A tyrosine one residue from the end of the chain was the landmark of this site, on a DUF7660 family protein from Streptomycetaceae. The sequence used may be only one domain of that protein.

Target: MPQPLNPGDRIPDQDAFAAFLARLHEDCRQRGDQWENVTLERFLEALAAWVSTGPAWYECNLQEPLPSDGNWTYLAHALMAATMYE

Starting antibody Fv: VH: QVQLVQSGSELKKPGASVKVSCKASGYSLTSSQYNWVRQAPGQGLEWMGWIILQWNMLTYAQGFTGRFVFSLDTSVSTAYLQISSLKAEDTAVYYCARRIRLENADSSHRIGLSVWGQGTTVTVSS VL: DIQMTQSPSTLSASVGDRVTITCRASQSISDKLAWYQQKPGKAPKLLIYKVSNLFSGVPSRFSGSGSGTEFTLTISSLQPDDFATYYCQQHLLILRTFGQGTKLEIK

In silico complex, binder last:
């Protein structure tokens, strides 16, 4: 079963982001017991931690600097990471 | 209980490659974030990077972006560190480490690296 | 990235002494600080997480304090088992860093 977002994937617009969110929701429904952060509190904590320090990861994996105002791609990767980030 | 068992020590010549394994066993065999840590003889701990097994998401510390490759095999709950074109300065103990996953416990989420492999000594000499 | 600087590099002390090891971050790391103990030939062992929380099984003579950029590990009454090297680590950034270590030796 394919994962909702692969490292290096891009999300170019709002429609692609909405489609990603649908895939992430379905992954939670089918494989959420394998997620590290399955409660809302744990997920939000992980998301905040990832986003606050994530530009280095983005630059390494997407091979360009994170724009100062963020982007859909970064948000999608942050949400993906928040399921597992410790 | 989660245990990390690493492959045995290696004696290598310059220019060779080595692949260190780190197998998770016990009740926590699910995806997790694995860290690799290097310790050269008589030196301190040096964080090399991490990999999240389930998503194959990874990051390398500066100085480890070339000859060092993290990988995984989820079917056997094993993380790997491969070092190519070995140099004498790669001589070190290599550790894998992760956080313990406590069943249904939210308070342990950020407790640091509580589970360590026993270490794999890689010796590179002519 | 964030540099972590420990002081002193080596500390000599006697059983029963109170000792303090300092860890300084090059920028604020909030409370994302852990302490580890390592004995020769052994893997590191987690002592303290989130600055001041003792990990399971760690004796109460160990304590941690600090915030922002300055942190301390204190051992209130040294025991023979406490002679080891101690490391702090920040995990605020995705790119984690360890301090260079403090070796605690018997006087």
């Amino acid at each position: 079963m394919p994962q909702p977002l692969n490292p290096g994937d891009r999300i170019p617009d709002q429609d692609a982001f909405a489609a990603f969110l649908a895939r992430l929701h379905e992954d939670c429904r089918q494989r959420g017991d394998q997620w590290e952060n399955v409660t809302l509190e744990r997920f939000l904590e992980a998301l905040a931690a990832w986003v606050s320090t994530g530009p280095a990861w983005y630059e390494c994996n997407l091979q360009e600097p994170l724009p100062s105002d963020g982007n859909w791609t970064y948000l999608a990767h942050a949400l993906m990471a928040a399921t597992m980030y410790e | 209980q989660v245990q990390l068992v690493q492959s045995g020590s290696e004696l290598k010549k310059p220019g060779a490659s080595v692949k260190v394994s780190c197998k998770a066993s016990g009740y926590s065999l699910t995806s997790s974030q694995y860290n690799w840590v290097r310790q050269a003889p008589g030196q301190g701990l040096e964080w090399m990077g991490w990999i999240i097994l389930q998503w194959n998401m990874l990051t390398y510390a500066q100085g480890f972006t070339g000859r060092f490759v993290f990988s995984l095999d989820t079917s056997v709950s094993t993380a790997y560190l491969q070092i190519s074109s070995l140099k004498a300065e790669d001589t070190a103990v290599y550790y894998c480490a992760r956080r313990i996953r406590l069943e249904n416990a939210d308070s342990s989420h950020r407790i640091g690296l509580s589970v360590w492999g026993q270490g794999t000594t890689v010796t590179v000499s002519s | 990235d964030i540099q972590m600087t420990q002081s002193p590099s080596t500390l000599s002390a006697s059983v029963g002494d109170r000792v303090t090891i300092t860890c300084r971050a090059s920028q604020s790391i909030s409370d994302k600080l852990a302490w580890y103990q390592q004995k020769p030939g052994k893997a590191p062992k987690l002592l303290i997480y989130k600055v001041s929380n003792l990990f399971s099984g760690v004796p109460s003579r160990f304590s941690g304090s600090g915030s922002g950029t300055e942190f301390t590990l204190t051992i209130s009454s040294l025991q023979p088992d406490d002679f080891a090297t101690y490391y702090c680590q920040q995990h605020l950034l995705i790119l984690r860093t360890f301090g260079q270590g403090t070796k605690l030796e018997i006087k």

All structures and effects described here were computed, and remain plausible but untested predictions. Binder residues are marked HC or LC for heavy or light chain, and unmarked residues are the target's. Numbering is sequential along each chain.

At the start, that tyrosine, Tyr85, lay against HC Trp50 and LC Arg96. CDR-H2 covered a hydrophobic stretch including Met80 and Met84, CDR-H3 brought arginines to Glu36, Glu45 and Glu86, and CDR-L3 rested against Trp50 and Thr53.

In round one, the predicted effect of changing HC methionine 57 to tyrosine and HC leucine 58 to valine was neutral. The new ring kept the methionine's contacts with Trp50, Trp57 and Ala81, reached Pro7 and hydrogen-bonded to His77, while HC 58 stayed peripheral. Elsewhere, HC Arg99 lost its salt bridge to Glu36 and HC Gln54 left Met84, so gains and losses may have cancelled. Neither change was kept.

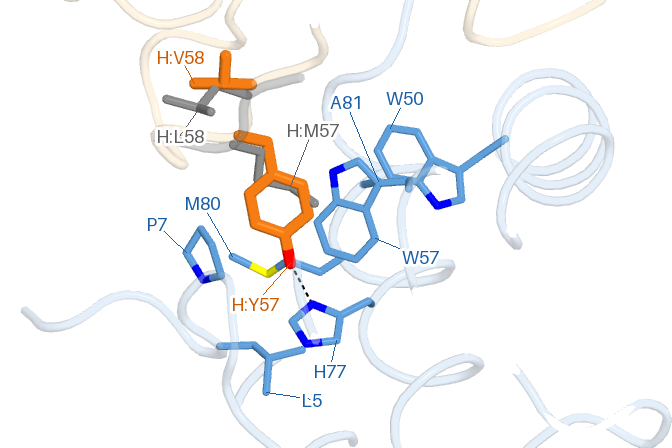
HC methionine 57 to tyrosine and HC leucine 58 to valine near Trp50, Trp57 and His77, with old side chains gray, new ones orange and target residues blue. Dashes in these pictures mark polar contacts in a single prediction; the text follows the consensus of the predictions, so the two can differ.

Changing HC glutamine 54 to tyrosine in round two made predicted binding much stronger. The glutamine had rested only against Met84. The tyrosine kept that contact, lay along Asp27, Arg31, Gln34 and Trp35, and hydrogen-bonded to Asp27, Arg31 and Trp35. Neighbouring HC Trp55 also gained Leu24 and Asp27. A rigid ring with a polar tip apparently suited this mixed pocket, and the variant became the best design so far.

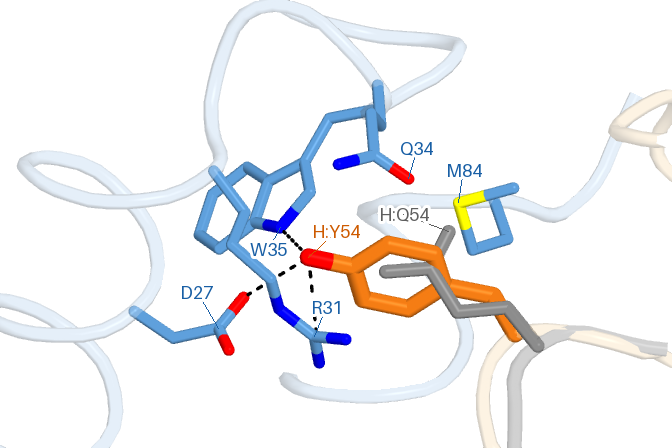
HC glutamine 54 to tyrosine, with Asp27, Arg31, Gln34, Trp35 and Met84.

When round three changed HC methionine 57 to valine and HC arginine 101 to threonine, predicted binding fell sharply. The methionine had covered Trp50, Trp57 and Ala81, and the arginine had hydrogen-bonded to the backbone from Asp33 to Trp35. The variant could not be placed reliably on the target, so its contacts were unknown. Either shorter side chain might have fallen short of its partners, and both were dropped.

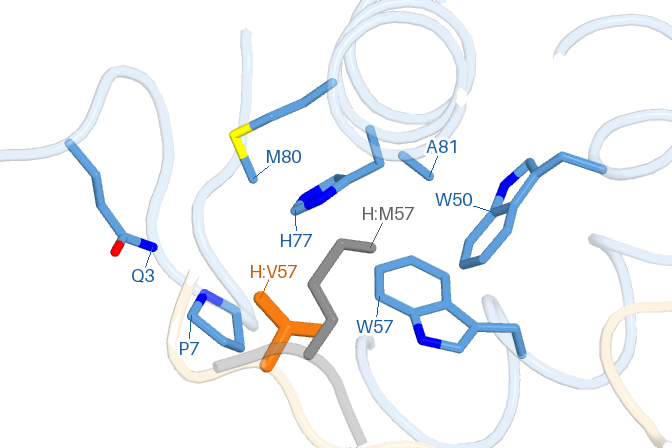
HC methionine 57 to valine, with Trp50, Trp57 and Ala81.

With LC isoleucine 94 changed to asparagine in round four, the binder was predicted to underperform the best design so far by a wide margin. The isoleucine had nestled among Trp50, Thr53 and Tyr85. The asparagine still met both rings and hydrogen-bonded to Thr53, but LC Arg96 lost its hold on Tyr85. Burying an amide between aromatic residues probably cost more than the new bond returned, so the isoleucine stayed.

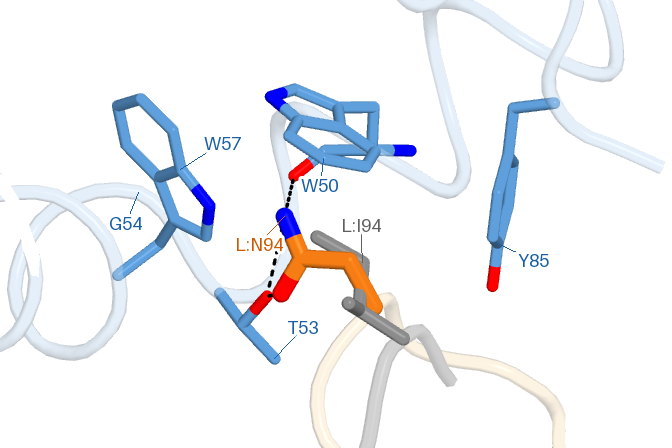
LC isoleucine 94 to asparagine, with Trp50, Thr53 and Tyr85.

Round five changed LC leucine 92 to alanine, and predicted binding went down. The leucine's backbone had hydrogen-bonded to Tyr85, whereas the alanine only grazed Ala49 and Tyr85. Since the lost bond came from the main chain, the larger side chain may have helped hold the loop in shape. The leucine was retained.

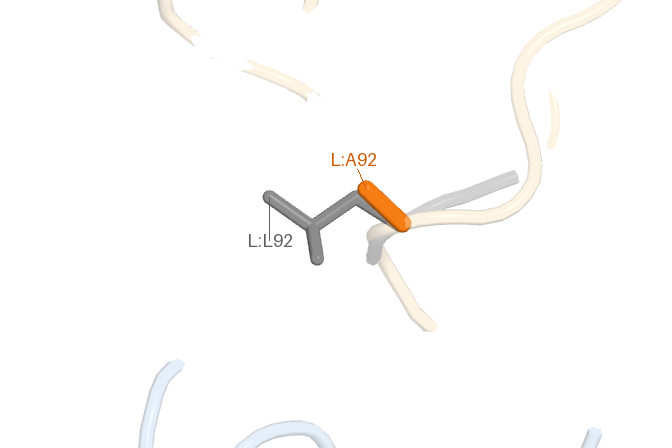
LC leucine 92 to alanine, with no target residue close enough to draw.

Next to the best design so far, the round six variant, with HC serine 32 to phenylalanine and LC isoleucine 94 to asparagine, was predicted to bind far worse. The serine had brushed Glu36 and Met84, and the phenylalanine found no lasting partner. The asparagine again traded nonpolar contact with Thr53 for a hydrogen bond. It had been enough alone to cause a large drop, so little could be learned about the phenylalanine. Both were discarded.

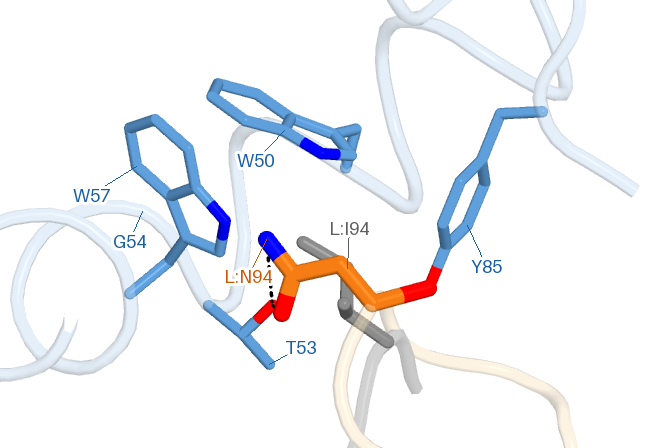
LC isoleucine 94 to asparagine, with Trp50, Thr53, Trp57 and Tyr85.

In round seven, the modelled effect of HC arginine 101 to lysine was neutral. The arginine's hydrogen bonds to the backbone of Asp33, Gln34 and Trp35 gave way to a salt bridge with Glu36. A long, positive side chain seemed to serve in either arrangement, and the arginine remained.

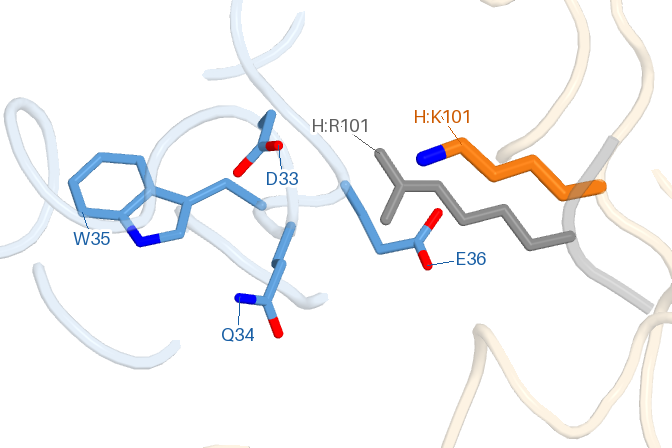
HC arginine 101 to lysine, with Asp33, Gln34, Trp35 and Glu36.

Changing HC leucine 58 to tryptophan in round eight made predicted binding weaker. Both residues hydrogen-bonded to Trp57 through their backbone, so the indole added nothing locally. Farther away, LC Leu93 and LC Ile94 lost their backbone bonds to Tyr85. The extra bulk may have shifted the Fv on the target, and the change was not adopted.

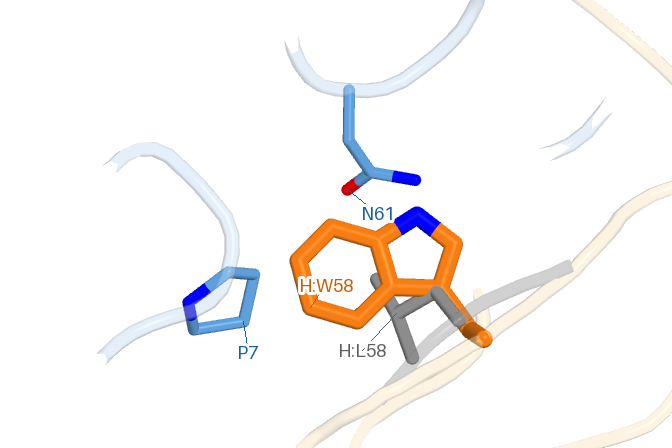
HC leucine 58 to tryptophan, with Pro7 and Asn61.

When HC histidine 109 was changed to arginine in round nine, predicted binding stayed flat. The histidine had leaned on Arg42 and hydrogen-bonded to it. The arginine formed a salt bridge with Glu45 but also put its charge beside Arg42. Attraction and repulsion plausibly balanced, and the histidine stayed.

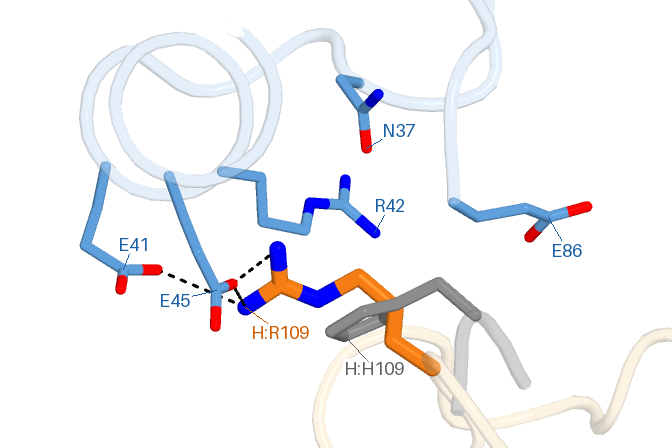
HC histidine 109 to arginine, with Arg42, Glu45 and Glu86.

With HC aspartate 106 changed to serine in round ten, the binder was predicted to match the best design so far. Both side chains merely skimmed Arg42, suggesting that the negative charge had contributed little. HC Arg110 gained contact with Glu86 to no evident benefit, and the serine was not kept.

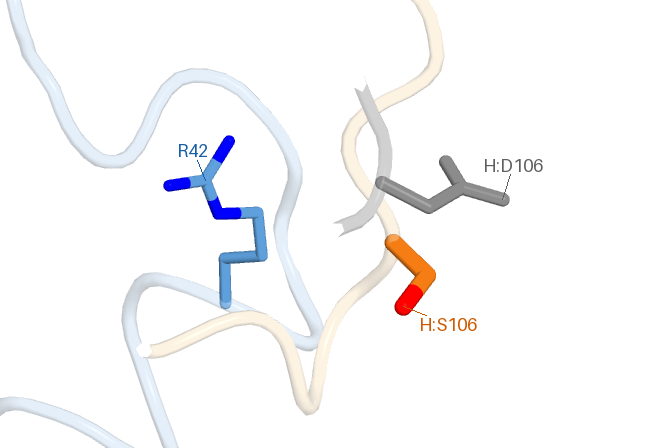
HC aspartate 106 to serine, with Arg42.

Round eleven changed HC glutamine 33 to threonine and LC isoleucine 94 to valine, and predicted binding went up. The glutamine had simply touched Glu86, while the threonine also hydrogen-bonded to it through both side chain and backbone. The valine preserved the nonpolar contacts with Trp50, Thr53 and Tyr85 and added a backbone bond to Thr53, which LC Leu95 now reached too. Smaller branched residues may have allowed a closer fit, though neither was tested alone. Both were carried forward.

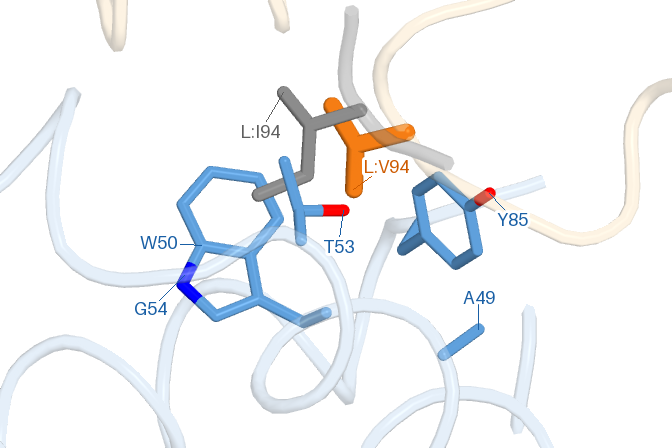
LC isoleucine 94 to valine, with Trp50, Thr53 and Tyr85.

Compared with the best design so far, the HC glutamate 103 to arginine variant of round twelve was predicted to bind about equally well. Neither residue engaged the target consistently, which probably explained why even reversing the charge did not matter. The glutamate remained.

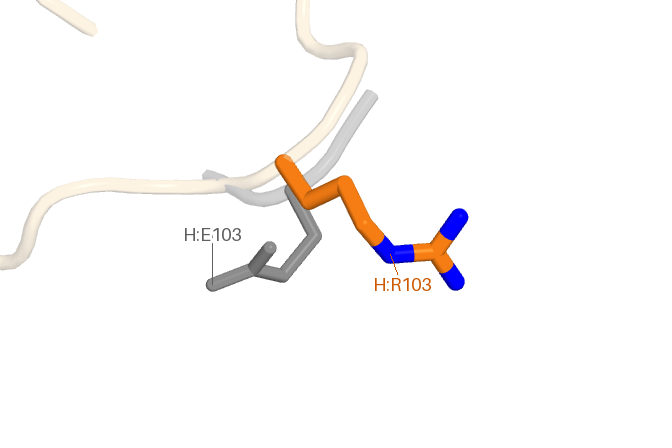
HC glutamate 103 to arginine, with no target residue near enough to show.

In round thirteen, the computed effect of LC leucine 95 to phenylalanine was favorable. The leucine had met only Thr53, and the ring extended to Ala56. These small side chains on a helix likely offered a shallow surface that a flat aromatic could cover. HC Arg101 also no longer sat close to the like charge of Arg42. This variant became the best design so far.

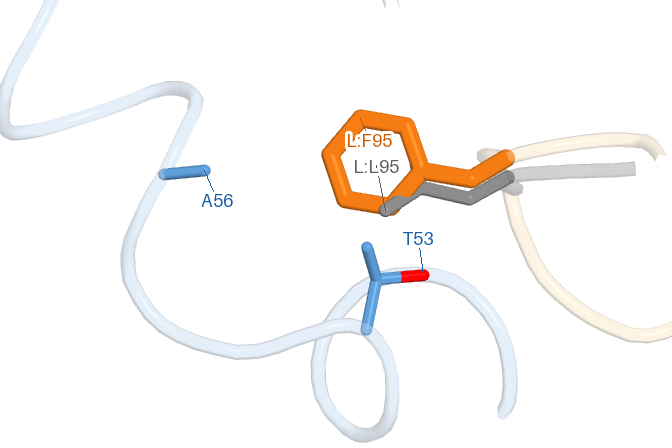
LC leucine 95 to phenylalanine, with Thr53 and Ala56.

Changing HC aspartate 106 to arginine in round fourteen made no real difference to predicted binding. By then the aspartate had no persistent target contact, and the arginine made none either. As with serine earlier, the position seemed too peripheral to matter, and it was left alone.

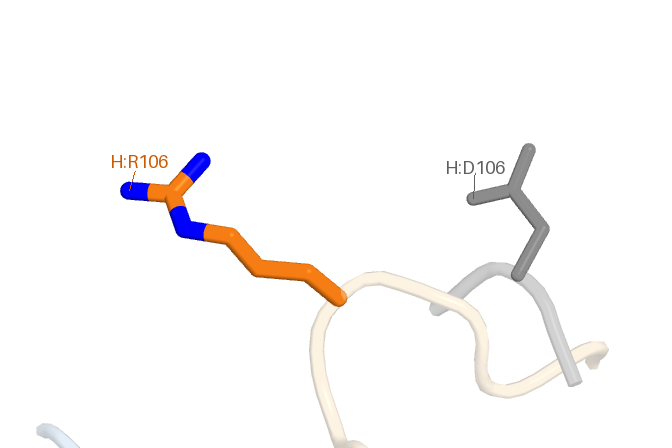
HC aspartate 106 to arginine, with the old binder laid onto the new pose and no target residue close enough to draw.

When round fifteen applied HC glutamate 103 to arginine again, now alongside LC Phe95, predicted binding held level. Both side chains still lacked a stable partner on the target, and the change was again set aside.

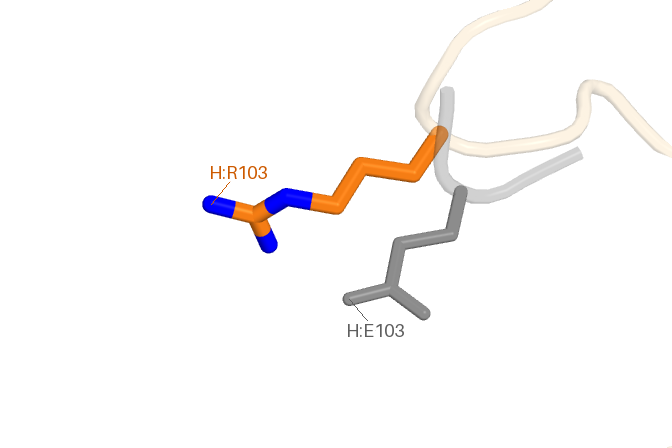
HC glutamate 103 to arginine, with no target residue within drawing range.

With HC tyrosine 54 changed to isoleucine in round sixteen, the binder was predicted to fall far below the best design so far. Like the original glutamine, the isoleucine reached only Met84. The contacts with Asp27, Arg31, Gln34 and Trp35 vanished, and HC Trp55 lost Leu24. Hydrophobicity evidently could not replace the tyrosine's reach and hydroxyl, so the tyrosine stayed.

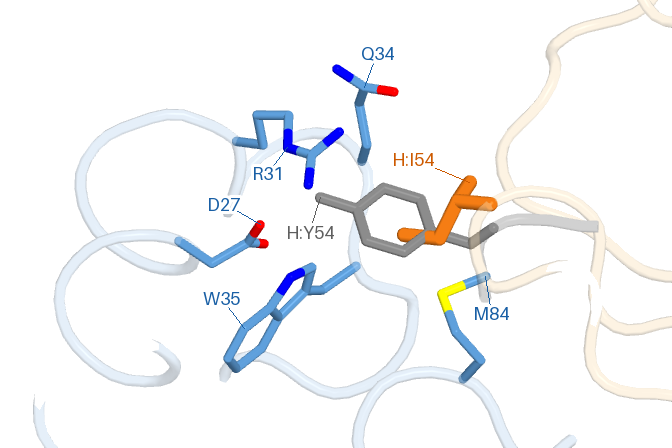
HC tyrosine 54 to isoleucine, with Asp27, Arg31, Gln34, Trp35 and Met84.

Round seventeen changed HC tyrosine 54 to tryptophan and HC asparagine 56 to isoleucine, and predicted binding dropped steeply. The indole occupied the pocket and bonded to Asp27, but lacked the hydrogen bonds to Arg31 and Trp35. HC 56 remained at the fringe near Pro7. HC Trp55 lost Met84 and HC Leu58 lost its bond to Trp57, despite new contacts with Trp57 and Asn61 elsewhere. Either change could have disturbed CDR-H2, and neither was kept.

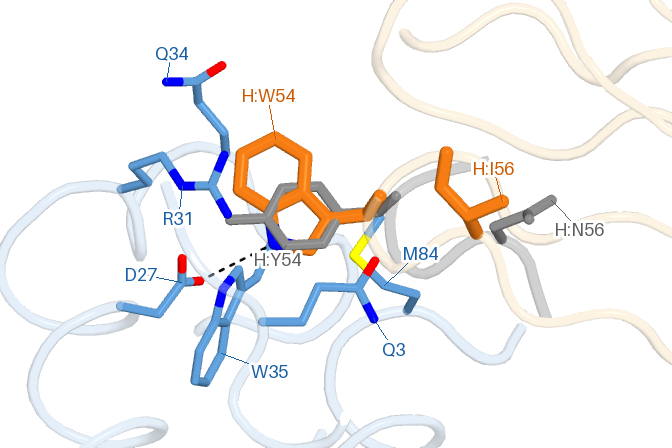
HC tyrosine 54 to tryptophan and HC asparagine 56 to isoleucine, with Gln3, Asp27, Arg31, Trp35 and Met84.

The best design overall came from round thirteen and carried HC Thr33, HC Tyr54, LC Val94 and LC Phe95. It was predicted to bind far better than the start, with a confidently modelled interface.

Final Fv: VH: QVQLVQSGSELKKPGASVKVSCKASGYSLTSSTYNWVRQAPGQGLEWMGWIILYWNMLTYAQGFTGRFVFSLDTSVSTAYLQISSLKAEDTAVYYCARRIRLENADSSHRIGLSVWGQGTTVTVSS VL: DIQMTQSPSTLSASVGDRVTITCRASQSISDKLAWYQQKPGKAPKLLIYKVSNLFSGVPSRFSGSGSGTEFTLTISSLQPDDFATYYCQQHLLVFRTFGQGTKLEIK

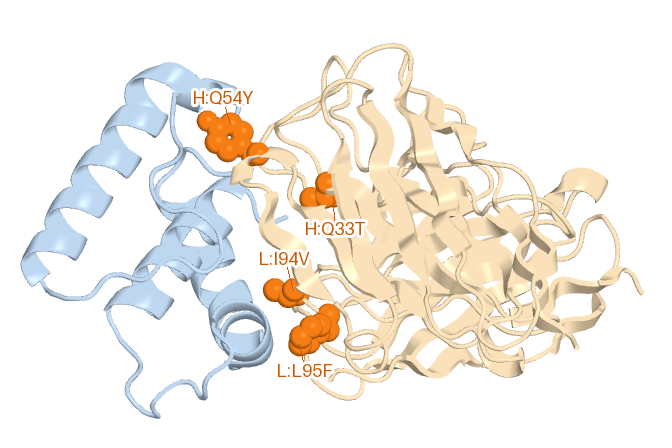
The whole final complex, with the target pale blue, the binder pale orange and side chains that differ from the start as orange spheres.

Above all, the predictions favored tyrosine at HC 54, with its ring against Met84 and Trp35 and its hydroxyl among the polar groups around Asp27 and Arg31. Beside it, HC Ile52, HC Trp55 and HC Met57 covered the hydrophobic surface. Around Tyr85 they favored an intact CDR-L3: leucine at LC 92, a branched nonpolar residue at LC 94, phenylalanine at LC 95 over Thr53 and Ala56, and arginine at LC 96. HC Thr33 helped, if at all, in company with LC Val94, and its Glu86 bonds were not evident in the final model.

Positive side chains complemented the acidic rim, with HC Arg99 and HC Arg101 at Glu36, and HC Arg110 and LC Lys32 at Glu45. The changes at HC 103, 106 and 109 offered nothing. The predictions argued against isoleucine at HC 54, a polar amide at LC 94, alanine at LC 92 and tryptophan at HC 58, as well as shortening HC 57 and HC 101 together or pairing HC Trp54 with HC Ile56.